Q: The target is an Fe-S metabolism associated domain-containing protein from Betaproteobacteria: MNKEEIEIKLASAHGWEGKNRLLVQLARDLAPLPRDELNETNRVVGCESTAWLKISWQGEYIQLAADSESRIVKGLLVLLMAAYQGKTRPEISGFDCEAWLISLGLTRFLSASRGNGVKAIIGKIHNTIITDVH

The starting antibody Fv is: VH: QITLKESGPTLVKPTQTLTLTCTFSGFSLTNEGVGVSWIRQPPGKALEWLASIYGDDEKSNNPSLKSRLTVTKDTSKNQVVLTMTNMDPVDTATYYCARGKRSDDDDVPLDIWGQGTLVTVSS VL: DIQMTQSPSSLSTSVGDRVTITCRASQDNYGFLAWYQQKPGKAPKLLIYAASKLQSGVASRFSGSGSGTDFTFTISSLQPEDVATYFCQQLDAGSWTFGQGTKLEIK

A: Every structure and binding effect here is a computed prediction, not a measurement.

Q: Numbering each chain sequentially, true or false: changing heavy-chain aspartate 106 to phenylalanine and light-chain glycine 31 to serine would boost affinity.

A: False; predicted affinity falls sharply. Heavy-chain Asp106 forms a salt bridge with target Arg71, which light-chain Gly31 grazes. The mutant has no reliable pose. Phenylalanine cannot pair with that charge, a plausible cost, though the serine may contribute.

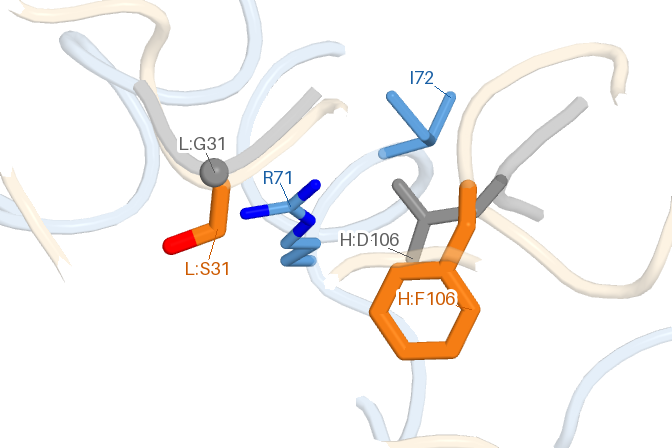
Heavy-chain aspartate 106 to phenylalanine and light-chain glycine 31 to serine, overlaid on the earlier pose near target Arg71 and Ile72, with old side chains gray, new ones orange and target residues blue. Throughout, dashed lines are the polar contacts of just the one model drawn; only those that persist from model to model count as bonds in the text.

Q: Is the mutant with heavy-chain aspartate 104 to glutamate and light-chain alanine 93 to glycine a weaker or stronger partner?

A: Weaker, the prediction suggests. Heavy-chain Asp104 rests against target Gly115, near the like-charged Glu48. The longer glutamate instead salt-bridges target Arg114 and hydrogen-bonds to Asn116. Light-chain position 93 shifts its faint contact from target Glu17 to Arg21, which also gains light-chain backbone hydrogen bonds. Heavy-chain Asp107 loses its bond to target Asn20, but the contacts don't clearly explain the decline.

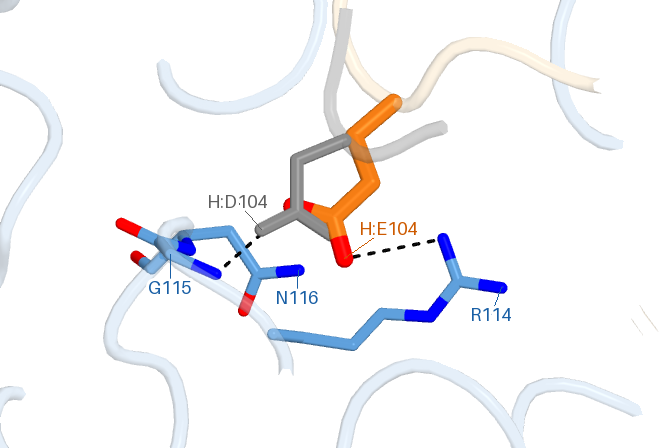
Heavy-chain aspartate 104 to glutamate near target Arg114, Gly115 and Asn116, with the old binder overlaid on the new pose.

Q: Would changing light-chain tyrosine 30 to arginine and glycine 94 to valine leave binding unaffected?

A: No, predicted binding drops steeply, with no dependable placement. Light-chain Tyr30 lies against target Arg21, Gln25 and Arg28, hydrogen-bonding to Gln25 and, through its backbone, Arg71. Those arginines may repel another arginine. Valine also adds bulk where light-chain Gly94 skims target Glu17, so either change could matter.

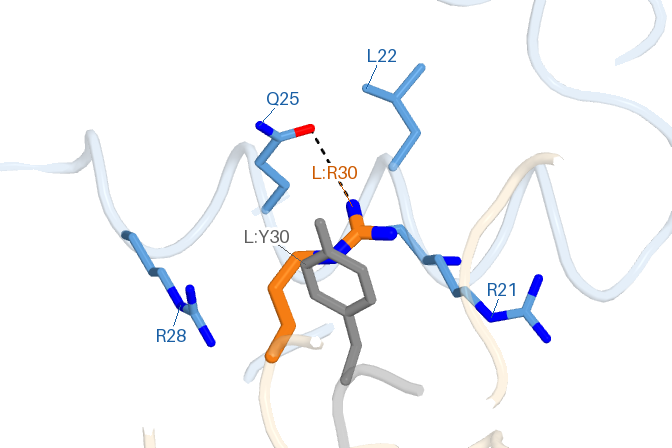
Light-chain tyrosine 30 to arginine, beside target Arg21, Gln25 and Arg28.

Q: Is heavy-chain arginine 102 to tryptophan, with light-chain glycine 94 to arginine and tryptophan 96 to glutamine, worth pursuing?

A: No, it is predicted to bind far worse. In the baseline, heavy-chain Arg102 leans on target Trp16, while light-chain Trp96 hydrogen-bonds to target Glu17 and light-chain Gly94 brushes it. The new contacts are uncertain; reshaping all three side chains may spoil the fit against this helix.

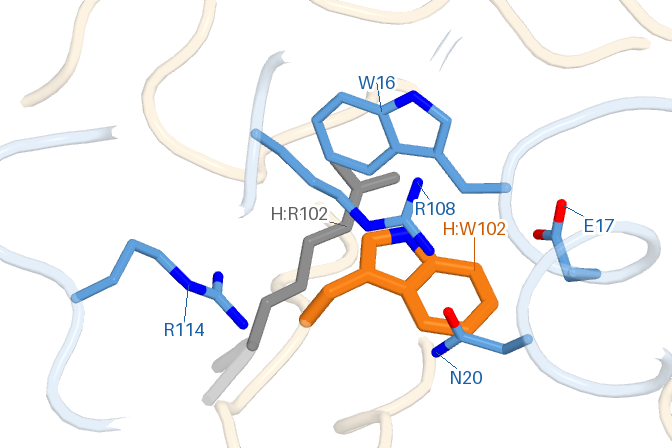
Heavy-chain arginine 102 to tryptophan, with target Trp16, Glu17 and Arg108.

Q: Could light-chain tyrosine 30 to leucine and aspartate 92 to tyrosine boost binding?

A: No, modelled binding is greatly reduced, and no convincing pose emerges. Leucine lacks the ring and hydroxyl that light-chain Tyr30 offers around target Gln25, and neutral tyrosine cannot replace light-chain Asp92's salt bridge to target Arg21. Either loss could be responsible.

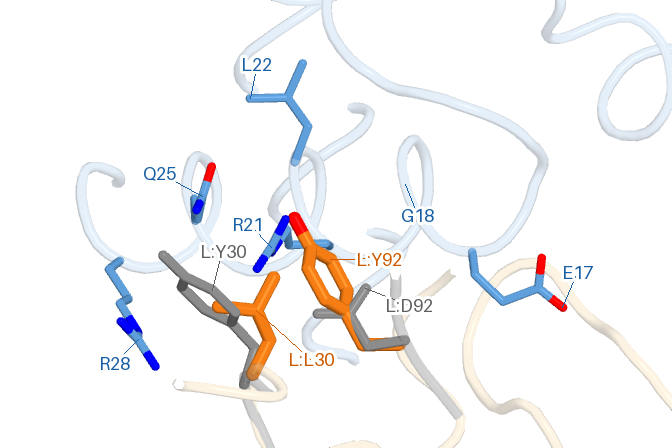
Light-chain tyrosine 30 to leucine and aspartate 92 to tyrosine, overlaid on the earlier pose near target Arg21, Gln25 and Arg28.

Q: Is binding lower or higher after heavy-chain aspartate 104 to glutamate, with light-chain leucine 91 to valine and alanine 93 to serine?

A: Higher, as modelled, and this becomes the baseline. Heavy-chain Glu104 trades aspartate's contact with target Gly115 for hydrogen bonds to Ser49 and the backbones of Glu48, Ser49 and Ser113, despite Glu48's nearby charge. Light-chain Val91 loses leucine's faint contact with target Glu17, while light-chain Ser93 grazes it and its neighbors. Heavy-chain Asp56 and Glu58 gain salt bridges to target Arg108. The same glutamate appears in a weaker mutant, so any benefit from its reach seems to depend on the accompanying changes.

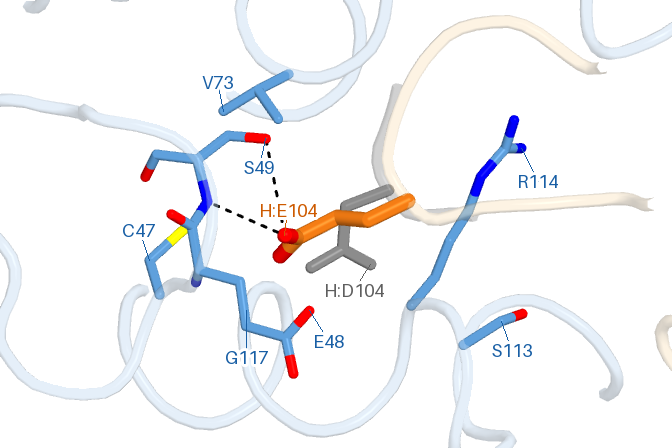
Heavy-chain aspartate 104 to glutamate, with target Glu48, Ser49 and Ser113.

Q: True or false: heavy-chain glutamate 32 to lysine, with light-chain aspartate 28 to glutamine and serine 93 to asparagine, would boost affinity.

A: False; expected affinity plunges, and the pose is unresolved. In the baseline, heavy-chain Glu32 hydrogen-bonds to target Ser111, light-chain Asp28 salt-bridges target Arg28, and light-chain Ser93 makes only glancing contacts. Reversing one negative charge and removing another probably suits this arginine-rich surface poorly.

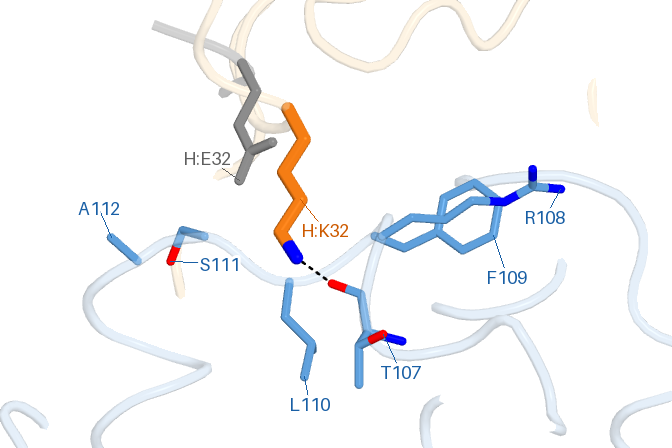
Heavy-chain glutamate 32 to lysine, near target Arg108, Ser111 and Ala112.

Q: Do heavy-chain arginine 102 to glutamine and serine 103 to tyrosine make a weaker or stronger partner?

A: Much weaker, by prediction. Heavy-chain Gln102 keeps arginine's contact with target Trp16 and removes a like charge near Arg108. Both new residues hydrogen-bond to target Arg114, which heavy-chain Ser103 only brushes. However, heavy-chain Glu32 loses target Ser111, and heavy-chain Asp56 loses its salt bridge to target Arg108. Those losses may outweigh the gains.

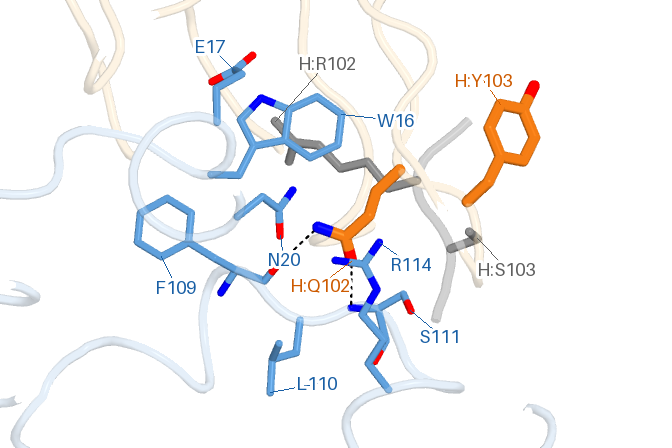
Heavy-chain arginine 102 to glutamine and serine 103 to tyrosine, with target Trp16, Ser111 and Arg114.

Q: Would heavy-chain threonine 30 to serine and aspartate 107 to glycine, with light-chain serine 93 to glycine, leave binding unaffected?

A: Yes, predicted binding is essentially unaffected, and the baseline stays. Heavy-chain position 30 makes no lasting contact either way. Heavy-chain Gly107 gives up hydrogen bonds to target Trp16 and Asn20, but heavy-chain Glu58 and Glu104 gain bonds to those residues. Light-chain position 93 goes from grazing target Glu17 to bonding it through the backbone. These gains may compensate.

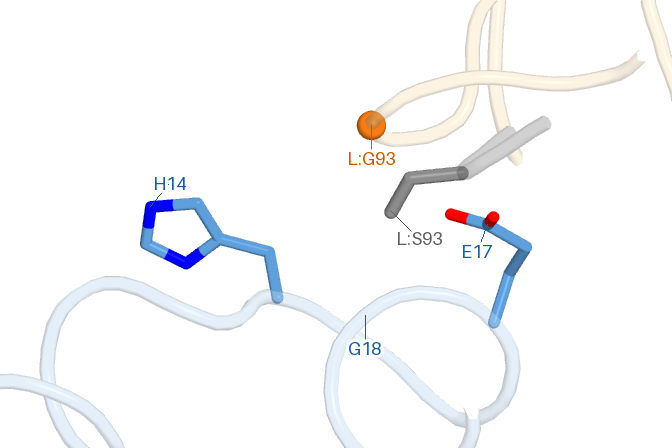
Light-chain serine 93 to glycine, beside target His14, Glu17 and Gly18.

Q: Is the mutant with heavy-chain glycine 33 to aspartate and serine 103 to glutamate worth pursuing?

A: Yes, it is predicted to bind better and becomes the baseline. Where glycine makes no stable contact, heavy-chain Asp33 nestles against target Ala112 and Ser113, hydrogen-bonding to the serine's side chain and backbone. A short carboxylate is a good acceptor for such a loop. Heavy-chain Glu103 exchanges faint contacts for a position near the like-charged target Glu48. Aspartate therefore looks the likelier contributor, although neither change is tested alone.

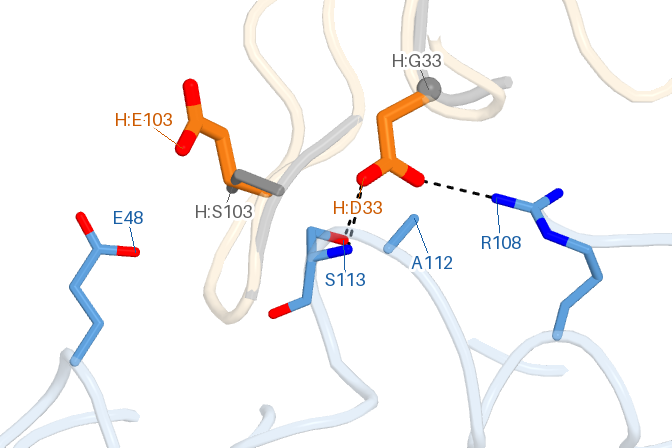
Heavy-chain serine 103 to glutamate and glycine 33 to aspartate, with target Glu48, Ala112 and Ser113.

Q: Could heavy-chain aspartate 56 to glycine and aspartate 105 to leucine boost binding?

A: No, computed binding is far poorer, without a trustworthy pose. Heavy-chain Asp56 salt-bridges target Arg108, and heavy-chain Asp105 hydrogen-bonds to target Ser70. Neither replacement has a polar side chain, which may explain the drop.

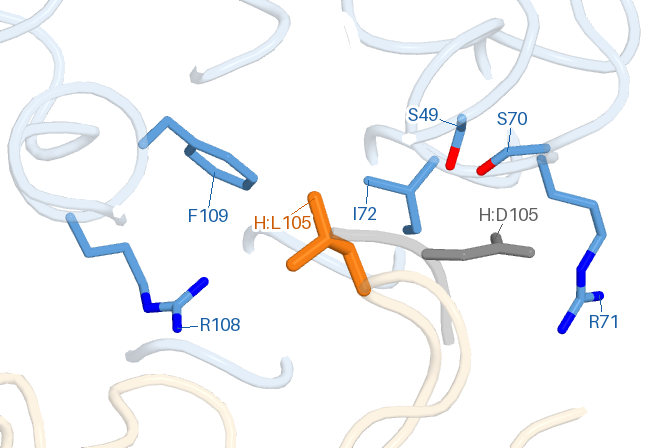
Heavy-chain aspartate 105 to leucine, near target Ser49, Ser70 and Arg71.

Q: Is binding lower or higher after heavy-chain glutamate 103 to aspartate and aspartate 106 to leucine?

A: Far lower in the prediction, with the placement uncertain. Heavy-chain position 103, near target Glu48 in the baseline, keeps its charge, but leucine cannot keep the salt bridge to target Arg71. Both hydrophobic replacements of heavy-chain Asp106 accompany large losses, suggesting that its charge matters.

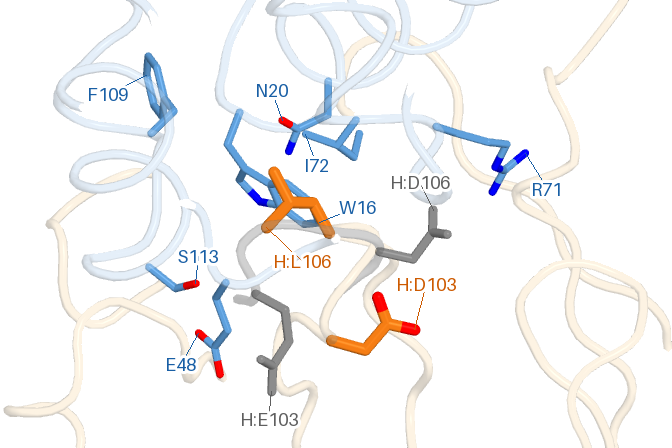
Heavy-chain aspartate 106 to leucine and glutamate 103 to aspartate, with target Glu48, Arg71 and Ile72.

Q: True or false: heavy-chain aspartate 105 to tryptophan and light-chain serine 93 to aspartate would boost affinity.

A: False; modelled affinity goes far down, and no clear pose forms. Like leucine, tryptophan removes the small carboxylate that bonds to target Ser70. Light-chain Asp93 also puts a negative charge where serine skims target Glu17, so repulsion may contribute.

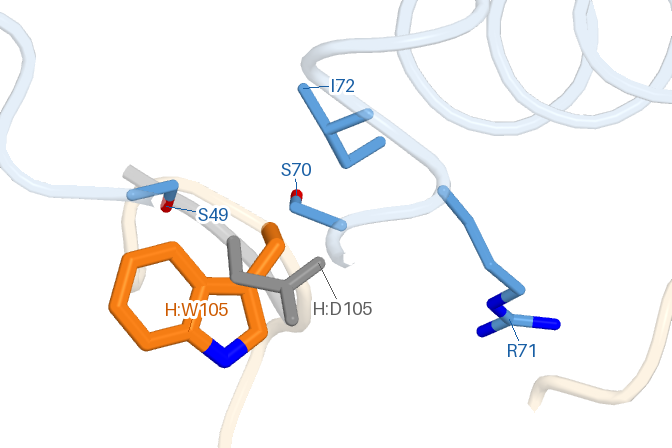
Heavy-chain aspartate 105 to tryptophan, beside target Ser49, Ser70 and Arg71.

Q: Do heavy-chain arginine 102 to asparagine and light-chain phenylalanine 32 to tryptophan make a weaker or stronger partner?

A: Far weaker, the prediction indicates. Heavy-chain Asn102 still touches target Trp16 and adds a hydrogen bond to Asn20. Light-chain Trp32 keeps phenylalanine's packing against target Asn20, Arg21 and Val24, swapping Arg71 for Ile72. Elsewhere, heavy-chain Asp33 gains a salt bridge to target Arg114 but loses its packing against Ala112 and Ser113 and its bond to Ser113's backbone. That looser hold on the loop may be the cost.

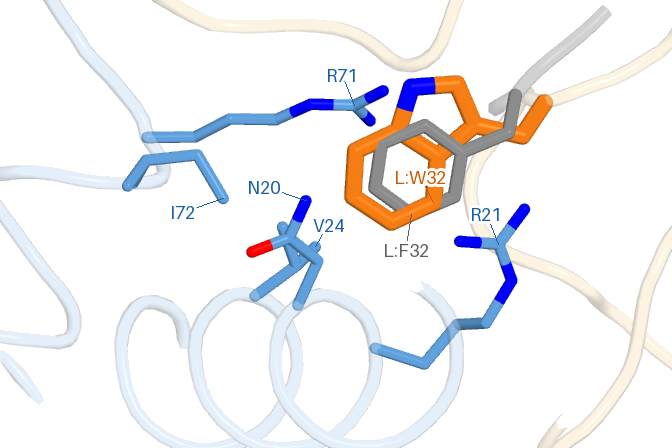
Light-chain phenylalanine 32 to tryptophan, with target Asn20, Arg21, Val24 and Ile72.

Q: Which design is best overall?

A: The one carrying heavy-chain Asp33, Glu103 and Glu104 with light-chain Val91 and Ser93. It has a confidently modelled interface and far better predicted binding than the start: VH: QITLKESGPTLVKPTQTLTLTCTFSGFSLTNEDVGVSWIRQPPGKALEWLASIYGDDEKSNNPSLKSRLTVTKDTSKNQVVLTMTNMDPVDTATYYCARGKREEDDDVPLDIWGQGTLVTVSS VL: DIQMTQSPSSLSTSVGDRVTITCRASQDNYGFLAWYQQKPGKAPKLLIYAASKLQSGVASRFSGSGSGTDFTFTISSLQPEDVATYFCQQVDSGSWTFGQGTKLEIK

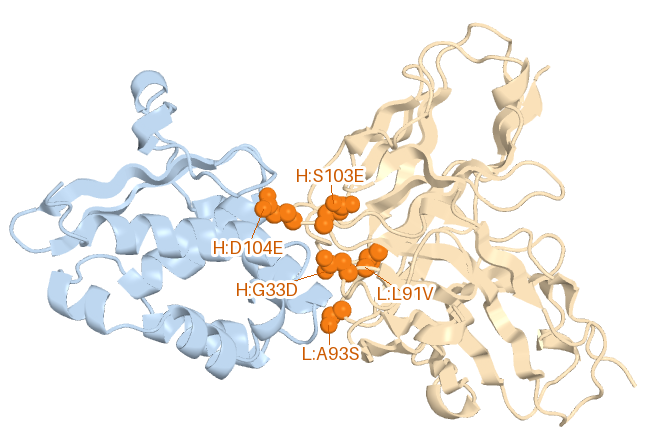
The whole final complex, with the target pale blue, the binder pale orange and side chains differing from the start as orange spheres.

Q: What does this target want from a binder?

A: The predictions favor acidic side chains facing its arginines: heavy-chain Asp56 and Asp106 for target Arg108 and Arg71, and light-chain Asp28 and Asp92 for target Arg28 and Arg21. They also favor hydrogen-bond acceptors at its loop serines, with heavy-chain Glu32, Asp33, Glu104 and Asp105 meeting target Ser111, Ser113, Ser49 and Ser70, respectively. Aromatic light-chain Tyr30, Phe32 and Trp96, together with heavy-chain Arg102, cover the target's helical stretch from Trp16 to Arg28.

Because the changes come in groups, individual roles remain inferences. Still, the predictions argue against hydrophobic replacements for the contacting aspartates, added positive charge near the target's arginines, and new local contacts that come at the expense of the target's Ser111 to Ser113 loop.